# Fitting an antibody to a winged helix-turn-helix domain

An arginine sits on a loop of our target, a winged helix-turn-helix domain-containing protein from Micrococcales. Its positively charged tip can donate hydrogen bonds in several directions, and the heavy and light chains of our antibody Fv meet around it. Every structure and effect described here is computed rather than measured, by comparing predicted interfaces.

Target sequence: MPNWEGFMIPTLRVLDDGIVRHWREFQPLVADAARLTETQKQEMLPSGSQVKYENRIGWAVSFLTNVGALSRPKRGHYTITDAGRQLISLFPGGVRERDIRRAPGWLRGVR

Starting design: VH: QVQLQESGPGLVAPSQSLSITCTVSGFSLTRWEVNWVRQPPGKGLEWLGMILSDGDTSYNSALKSRLSISKDNSKSQVFLKMNSLHTDDTARYYCARDWLDGMGYWGQGTTLTVSS VL: DIVLTQSPASLSASVGETVTITCRASGNIDNALAWYQQKQGKSPQLLVYYASSLAQGVPSRFSGSGSGTQYSLKINSLQPDDFGSYYCQHLSIDSSTFGGGTKLEIK

Numbering runs sequentially along each chain, without an antibody scheme. Binder residues are marked heavy or light.

That arginine is target Arg75. At the start, it hydrogen-bonds to heavy Asn35 and the backbone of light Ser92 and Ser95, while heavy Asp98 forms salt bridges with it and with target Arg72. Nearby, aromatic binder side chains rest on the target's helices. Each candidate edits the working design, meaning the best so far, and is compared with it.

## 1. Heavy Asp101 to Val

Would you expect heavy Asp101 to Val to help the binder engage the target?

Prediction: No, it should hinder engagement severely. This CDR-H3 aspartate lies against target Trp23, and with valine no reliable complex emerges. A hydrophobic group might seem a good partner for tryptophan, but valine branches close to the backbone and may strain the loop.

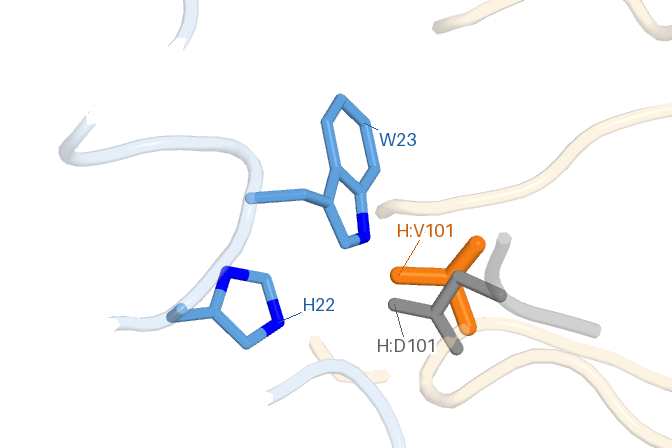
Heavy Asp101 to Val beside target His22 and Trp23, with the old side chain gray, the new one orange and target residues blue. These views use one predicted model apiece and draw its polar contacts as dashes; the discussion ignores those that don't recur across predictions.

## 2. Heavy Phe27 to Lys

If you tried heavy Phe27 to Lys, what would you anticipate for binding?

Prediction: An improvement. The CDR-H1 phenylalanine has no consistent target contact, and lysine only grazes target Val110. Elsewhere, heavy Trp99 trades contact with target Gly58 for a hydrogen bond to Ser62, while heavy Asp101 and light Tyr50 stop resting on target Trp23. The benefit may therefore be indirect. Heavy Lys27 joins the working design.

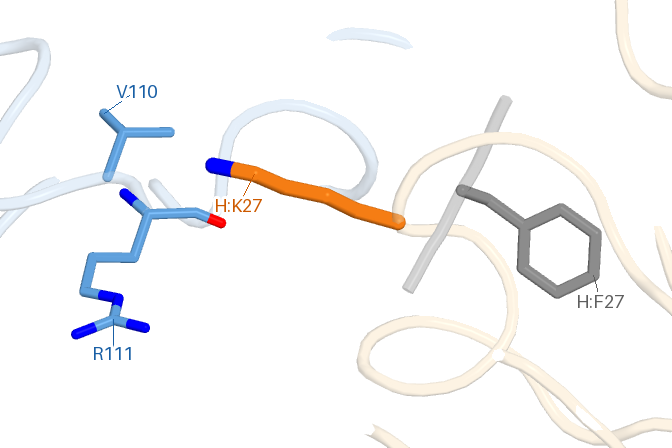
Heavy Phe27 to Lys near target Val110 and Arg111.

## 3. Heavy Trp32 to Phe and heavy Arg97 to Leu

Do heavy Trp32 to Phe and heavy Arg97 to Leu make this a weaker binder?

Prediction: Yes, much weaker. In CDR-H1, the tryptophan covers target Ser62, Thr65, Asn66 and Arg72 and hydrogen-bonds to Asn66. Phenylalanine, smaller and lacking a donor, keeps only the packing on Thr65 and Asn66. In CDR-H3, leucine loses the arginine's faint touch on target Asn66. Either edit could be responsible.

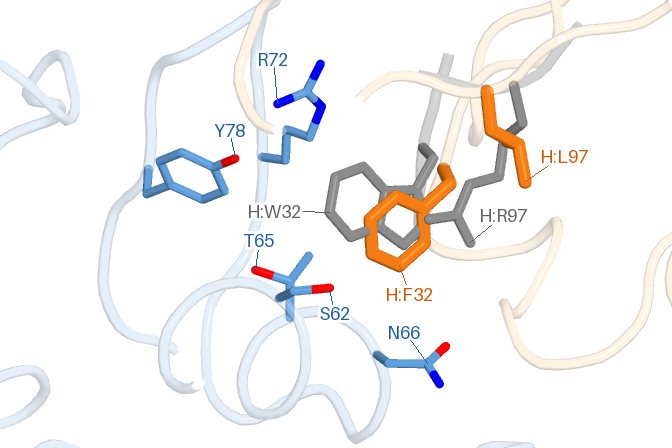
Heavy Trp32 to Phe and Arg97 to Leu, with target Ser62, Thr65, Asn66 and Arg72.

## 4. Heavy Asp98 to Glu and light Ile93 to Phe

In your view, do heavy Asp98 to Glu and light Ile93 to Phe make the binder stick better?

Prediction: No, they make binding far worse. The CDR-H3 aspartate pairs with target Arg72 and Arg75, and the CDR-L3 isoleucine leans on target Lys74. Both replacements are larger, but the candidate finds no dependable pose, so their effects cannot be separated here.

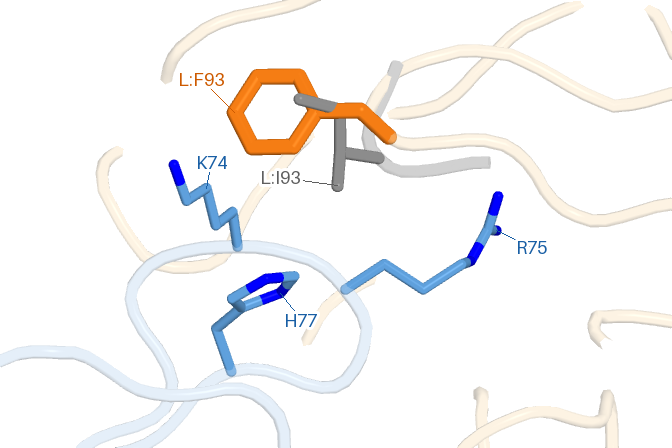
Light Ile93 to Phe near target Lys74, Arg75 and His77.

## 5. Heavy Asn35 to Gln

Tighter or looser binding after heavy Asn35 to Gln?

Prediction: Much looser. This CDR-H1 asparagine hydrogen-bonds to target Arg75. Glutamine offers the same amide on a longer arm, yet the binder's placement becomes uncertain. There may be little spare room around the arginine.

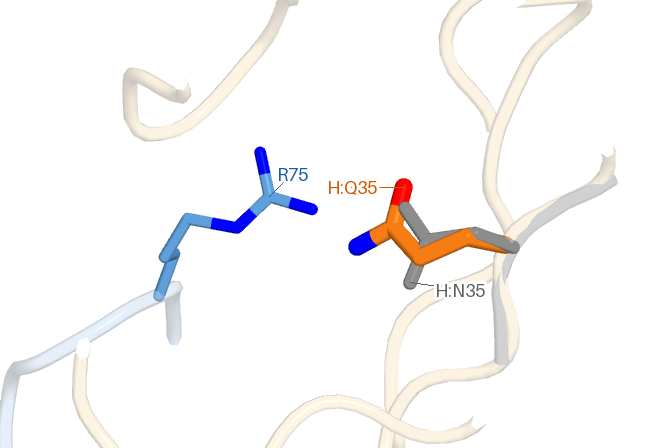
Heavy Asn35 to Gln beside target Arg75.

## 6. Heavy Asp98 to Glu

Would you expect heavy Asp98 to Glu, on its own, to help engagement?

Prediction: No, it should hinder it greatly. Even with light Ile93 untouched, no convincing complex forms. Glutamate keeps the negative charge, so the salt bridges to target Arg72 and Arg75 probably also depend on aspartate's shorter reach.

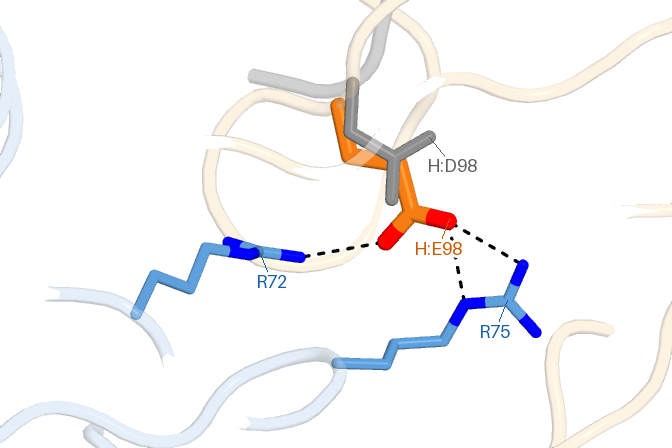
Heavy Asp98 to Glu with target Arg72 and Arg75.

## 7. Heavy Trp32 to Thr

What would you anticipate for binding from heavy Trp32 to Thr?

Prediction: A steep decline. Threonine holds none of the tryptophan's contacts with target Ser62, Thr65, Asn66 and Arg72. The binder shifts, heavy Trp99 lets go of target Ser62, and heavy Glu33 loses a salt bridge to target Arg75. The broad indole ring seems to help seat the surrounding loops as well.

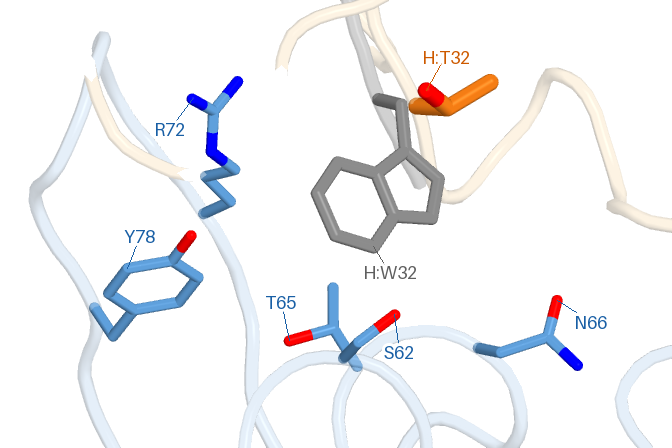
Heavy Trp32 to Thr with target Ser62, Thr65, Asn66 and Arg72.

## 8. Heavy Arg97 to Asp

Does heavy Arg97 to Asp weaken the binder?

Prediction: Yes, drastically. The arginine only brushes target Asn66, yet with aspartate the binder has no settled position. Target contacts do not explain this. Perhaps the arginine supports the shape of CDR-H3, which would also fit the earlier candidate with leucine here.

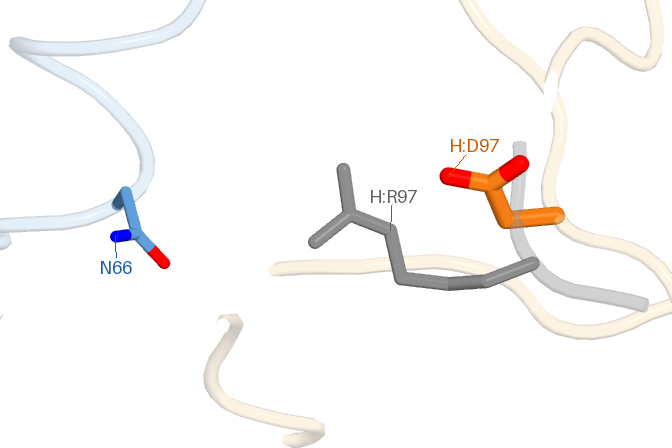
Heavy Arg97 to Asp near target Asn66.

## 9. Light Ser52 to Asp and light Ser53 to Gly

What is your view: do light Ser52 to Asp and light Ser53 to Gly make the binder stick better?

Prediction: Yes, binding improves. In CDR-L2, light Ser52 hardly reaches target Ser49. Aspartate hydrogen-bonds to it through the backbone and forms a salt bridge with target Arg24. Glycine, like the serine it replaces, skims target Arg24 and Gln50.

Further off, heavy Lys27 settles on target Gly109, heavy Asp101 gains a hydrogen bond to target His22, and heavy Glu33 swaps its salt bridge with target Arg75 for a hydrogen bond to that residue's backbone. The new charge pair and glycine's flexibility could each contribute, and both edits enter the working design.

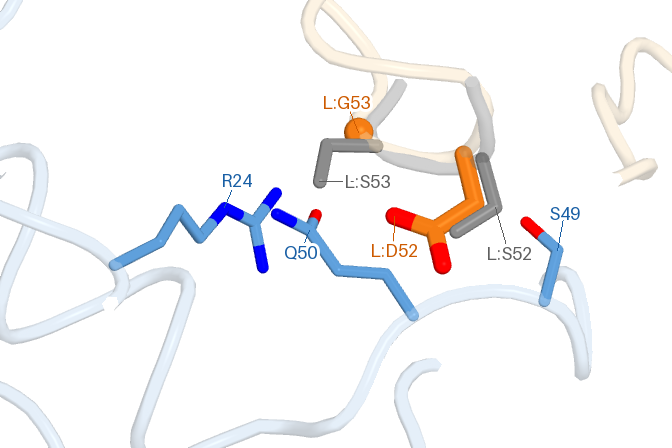
Light Ser52 to Asp and Ser53 to Gly beside target Arg24, Ser49 and Gln50.

## 10. Heavy Trp99 to Pro

Tighter or looser after heavy Trp99 to Pro?

Prediction: Far looser. This CDR-H3 tryptophan lies along a target helix at Trp59 and Ser62, hydrogen-bonding to the serine. Proline removes the aromatic surface and constrains the backbone, and either change could explain why no clear pose remains.

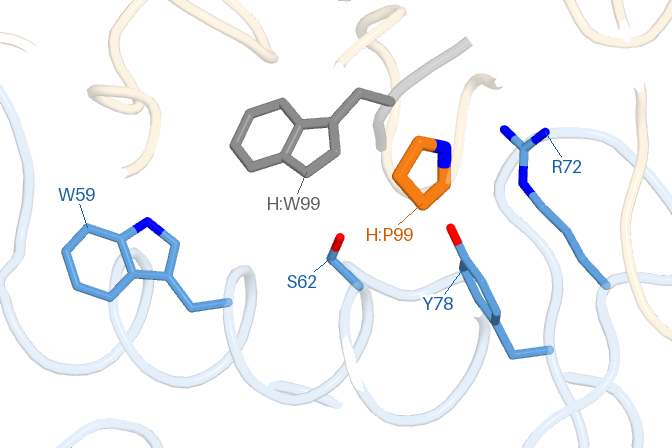
Heavy Trp99 to Pro with target Trp59, Ser62, Arg72 and Tyr78.

## 11. Heavy Leu100 to Val and light Ile93 to Tyr

Would you expect heavy Leu100 to Val with light Ile93 to Tyr to help engagement?

Prediction: No, it should suffer badly. Valine keeps the CDR-H3 leucine's contacts with target Trp23, Gly58 and Arg72 and adds Tyr78, while the new tyrosine still meets target Lys74. However, heavy Glu33 and Met50 lose contacts with target Arg75, and heavy Lys27 leaves target Gly109. Those losses may outweigh the gains, though neither edit can be singled out.

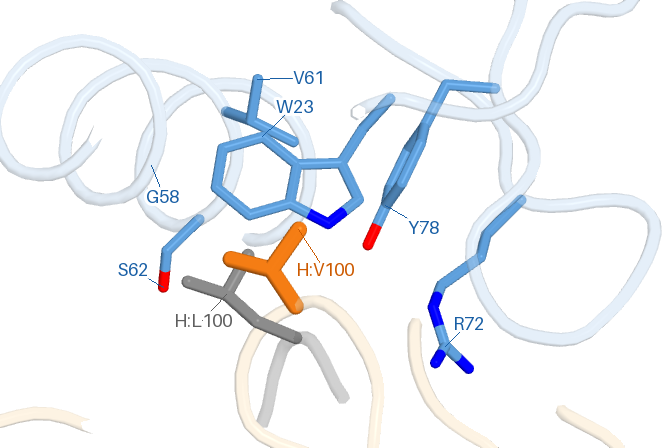
Heavy Leu100 to Val among target Trp23, Gly58, Arg72 and Tyr78.

## 12. Heavy Asn35 to Ser and light Asp52 to Glu

If you tried heavy Asn35 to Ser with light Asp52 to Glu, how would binding respond?

Prediction: With a large decline. The candidate has no trustworthy pose. Serine may be too short to replace the asparagine's hydrogen bond to target Arg75, or glutamate too long to fit beside target Arg24 and Ser49.

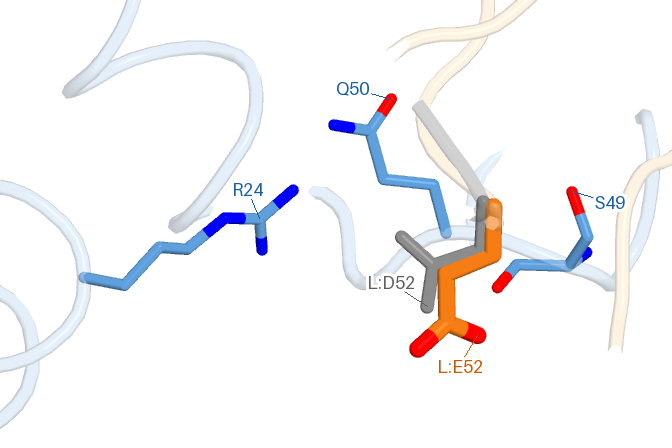
Light Asp52 to Glu near target Arg24, Ser49 and Gln50.

## 13. Light Gly53 to Asp

Does light Gly53 to Asp make this a weaker binder?

Prediction: Yes, by a wide margin. Where glycine made only glancing contact, aspartate forms a salt bridge with target Arg24, but it also sits close to the negative target Glu54. Hydrogen bonds from light Asp52 to target Ser49 and from heavy Trp99 to target Ser62 are among the losses. Repulsion, or a stiffer loop, plausibly costs more than the bridge repays.

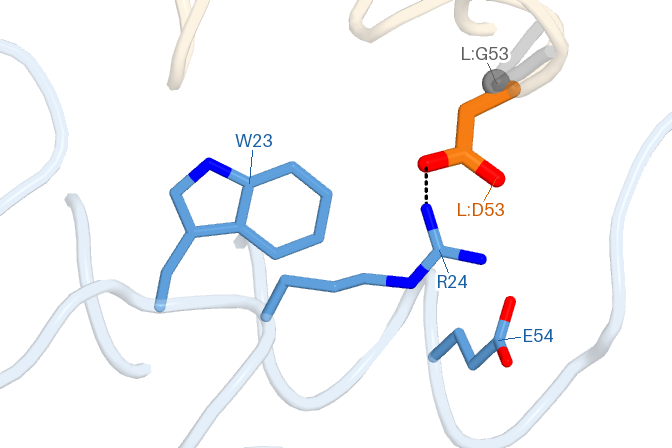
Light Gly53 to Asp with target Trp23, Arg24 and Glu54.

## 14. Heavy Asp98 to Val and heavy Met103 to Glu

Do you think heavy Asp98 to Val and heavy Met103 to Glu make the binder stick better?

Prediction: No, binding becomes much worse. Valine cannot pair with target Arg72 and Arg75. Glutamate adds an acid where methionine just reached Arg75, but no well-defined complex results. Moving the charge along CDR-H3 in this way appears to be no substitute, although either edit might be harmful alone.

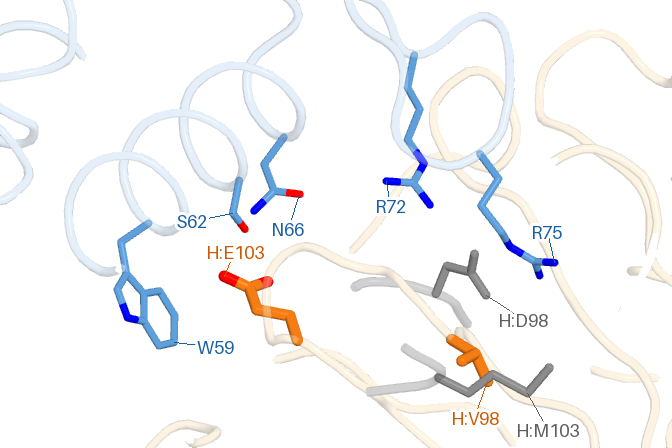
Heavy Asp98 to Val and Met103 to Glu, with target residues including Arg72 and Arg75.

## 15. Heavy Asp101 to Met

Tighter or looser binding after heavy Asp101 to Met?

Prediction: Neither, really. In the working design, the aspartate hydrogen-bonds to target His22 and Trp23. Methionine instead lies against target Arg75, and light Tyr50 regains contact with target Trp23. New packing seems to balance the lost polar contacts, and the working design keeps aspartate.

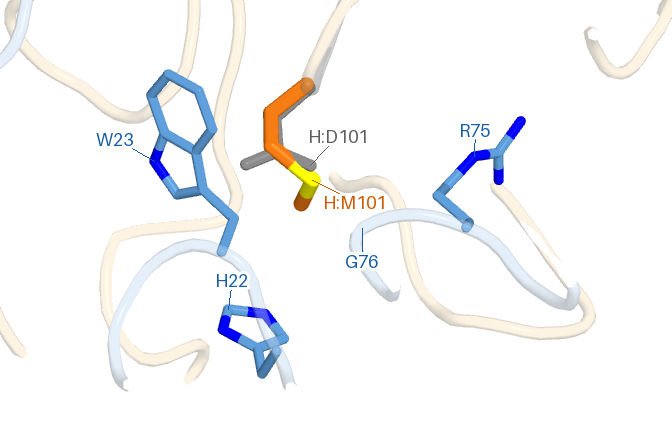
Heavy Asp101 to Met with target His22, Trp23, Arg75 and Gly76.

## 16. Heavy Asp101 to Tyr

Would you expect heavy Asp101 to Tyr to help engagement?

Prediction: No, engagement seems about the same. Tyrosine keeps a hydrogen bond to target His22 and spreads over His22, Trp23, Arg75 and Gly76. Losses elsewhere, including the salt bridge from light Asp52 to target Arg24, may cancel the gain, and aspartate stays. Since methionine and tyrosine both fit, valine's problem is more likely its shape than its lack of charge.

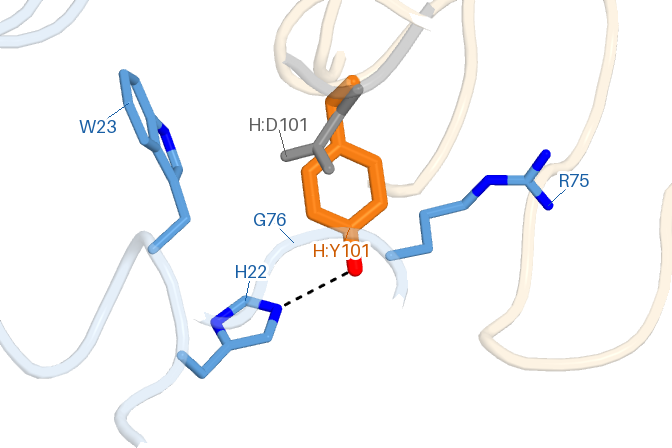
Heavy Asp101 to Tyr with target His22, Trp23, Arg75 and Gly76.

## 17. Heavy Asp98 to Asn and light Leu54 to Ile

What would you anticipate for binding from heavy Asp98 to Asn with light Leu54 to Ile?

Prediction: A sharp decline. No reliable pose is found. The CDR-L2 leucine only skirts target Ser47, Gln50 and Asn55, whereas asparagine removes the charge that pairs with target Arg72 and Arg75. The heavy edit is the likelier cause, but it is not isolated.

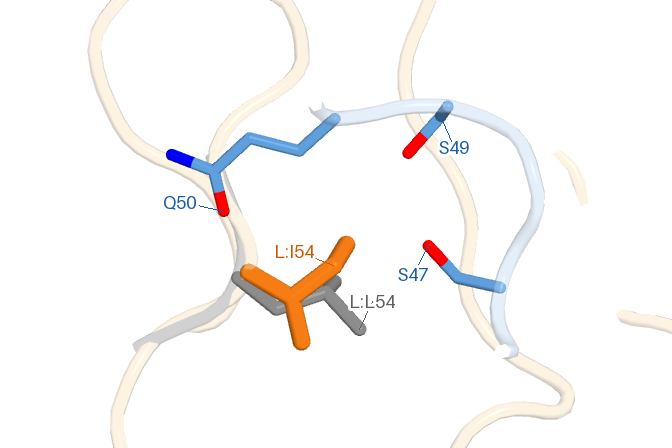
Light Leu54 to Ile near target Ser47, Ser49 and Gln50.

## 18. Heavy Asp98 to Ser

Does heavy Asp98 to Ser weaken the binder?

Prediction: Yes, greatly. Serine is small and polar but cannot form salt bridges with target Arg72 and Arg75, and the binder cannot be placed with any certainty. Taken with the glutamate result, this suggests that both charge and length matter here.

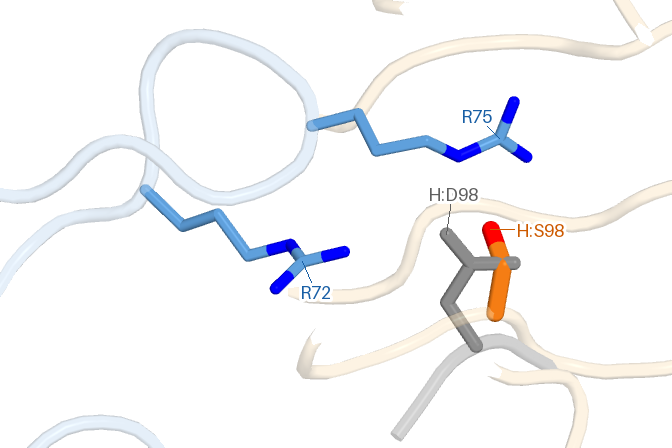
Heavy Asp98 to Ser with target Arg72 and Arg75.

## What this target wants

The best design overall is candidate 9, which carries heavy Phe27 to Lys, light Ser52 to Asp and light Ser53 to Gly. It is predicted to bind far better than the starting design, with a confidently modelled interface.

Final design: VH: QVQLQESGPGLVAPSQSLSITCTVSGKSLTRWEVNWVRQPPGKGLEWLGMILSDGDTSYNSALKSRLSISKDNSKSQVFLKMNSLHTDDTARYYCARDWLDGMGYWGQGTTLTVSS VL: DIVLTQSPASLSASVGETVTITCRASGNIDNALAWYQQKQGKSPQLLVYYADGLAQGVPSRFSGSGSGTQYSLKINSLQPDDFGSYYCQHLSIDSSTFGGGTKLEIK

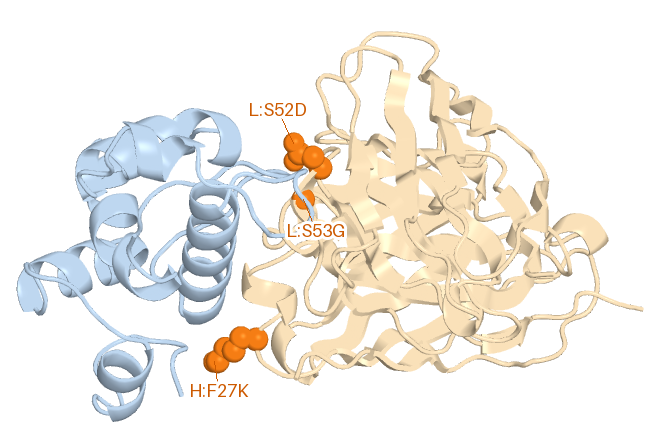
The final complex, with the target pale blue, the binder pale orange and side chains that differ from the start as orange spheres.

The predictions favor a closely fitted polar cradle for target Arg72 and Arg75. That means a short acid at heavy Asp98 and a short amide at heavy Asn35, supported by heavy Glu33 and the CDR-L3 backbone. Along the target helix from Gly58 to Asn66, they favor heavy Trp32 and Trp99, large rings that can also donate hydrogen bonds. Heavy Arg97 and Leu100 look worth keeping, though the leucine is changed only as part of a pair.

The predicted gains come at the margins, from lysine at heavy 27 and from aspartate and glycine together at light 52 and 53, facing target Arg24 and Ser49. Heavy 101 accepts aspartate, methionine or tyrosine about equally.

The predictions argue against lengthening heavy Asn35 or Asp98, removing that aspartate's charge, or shrinking either tryptophan. They also disfavor valine at heavy 101 and a further acid at light 53, close to target Glu54.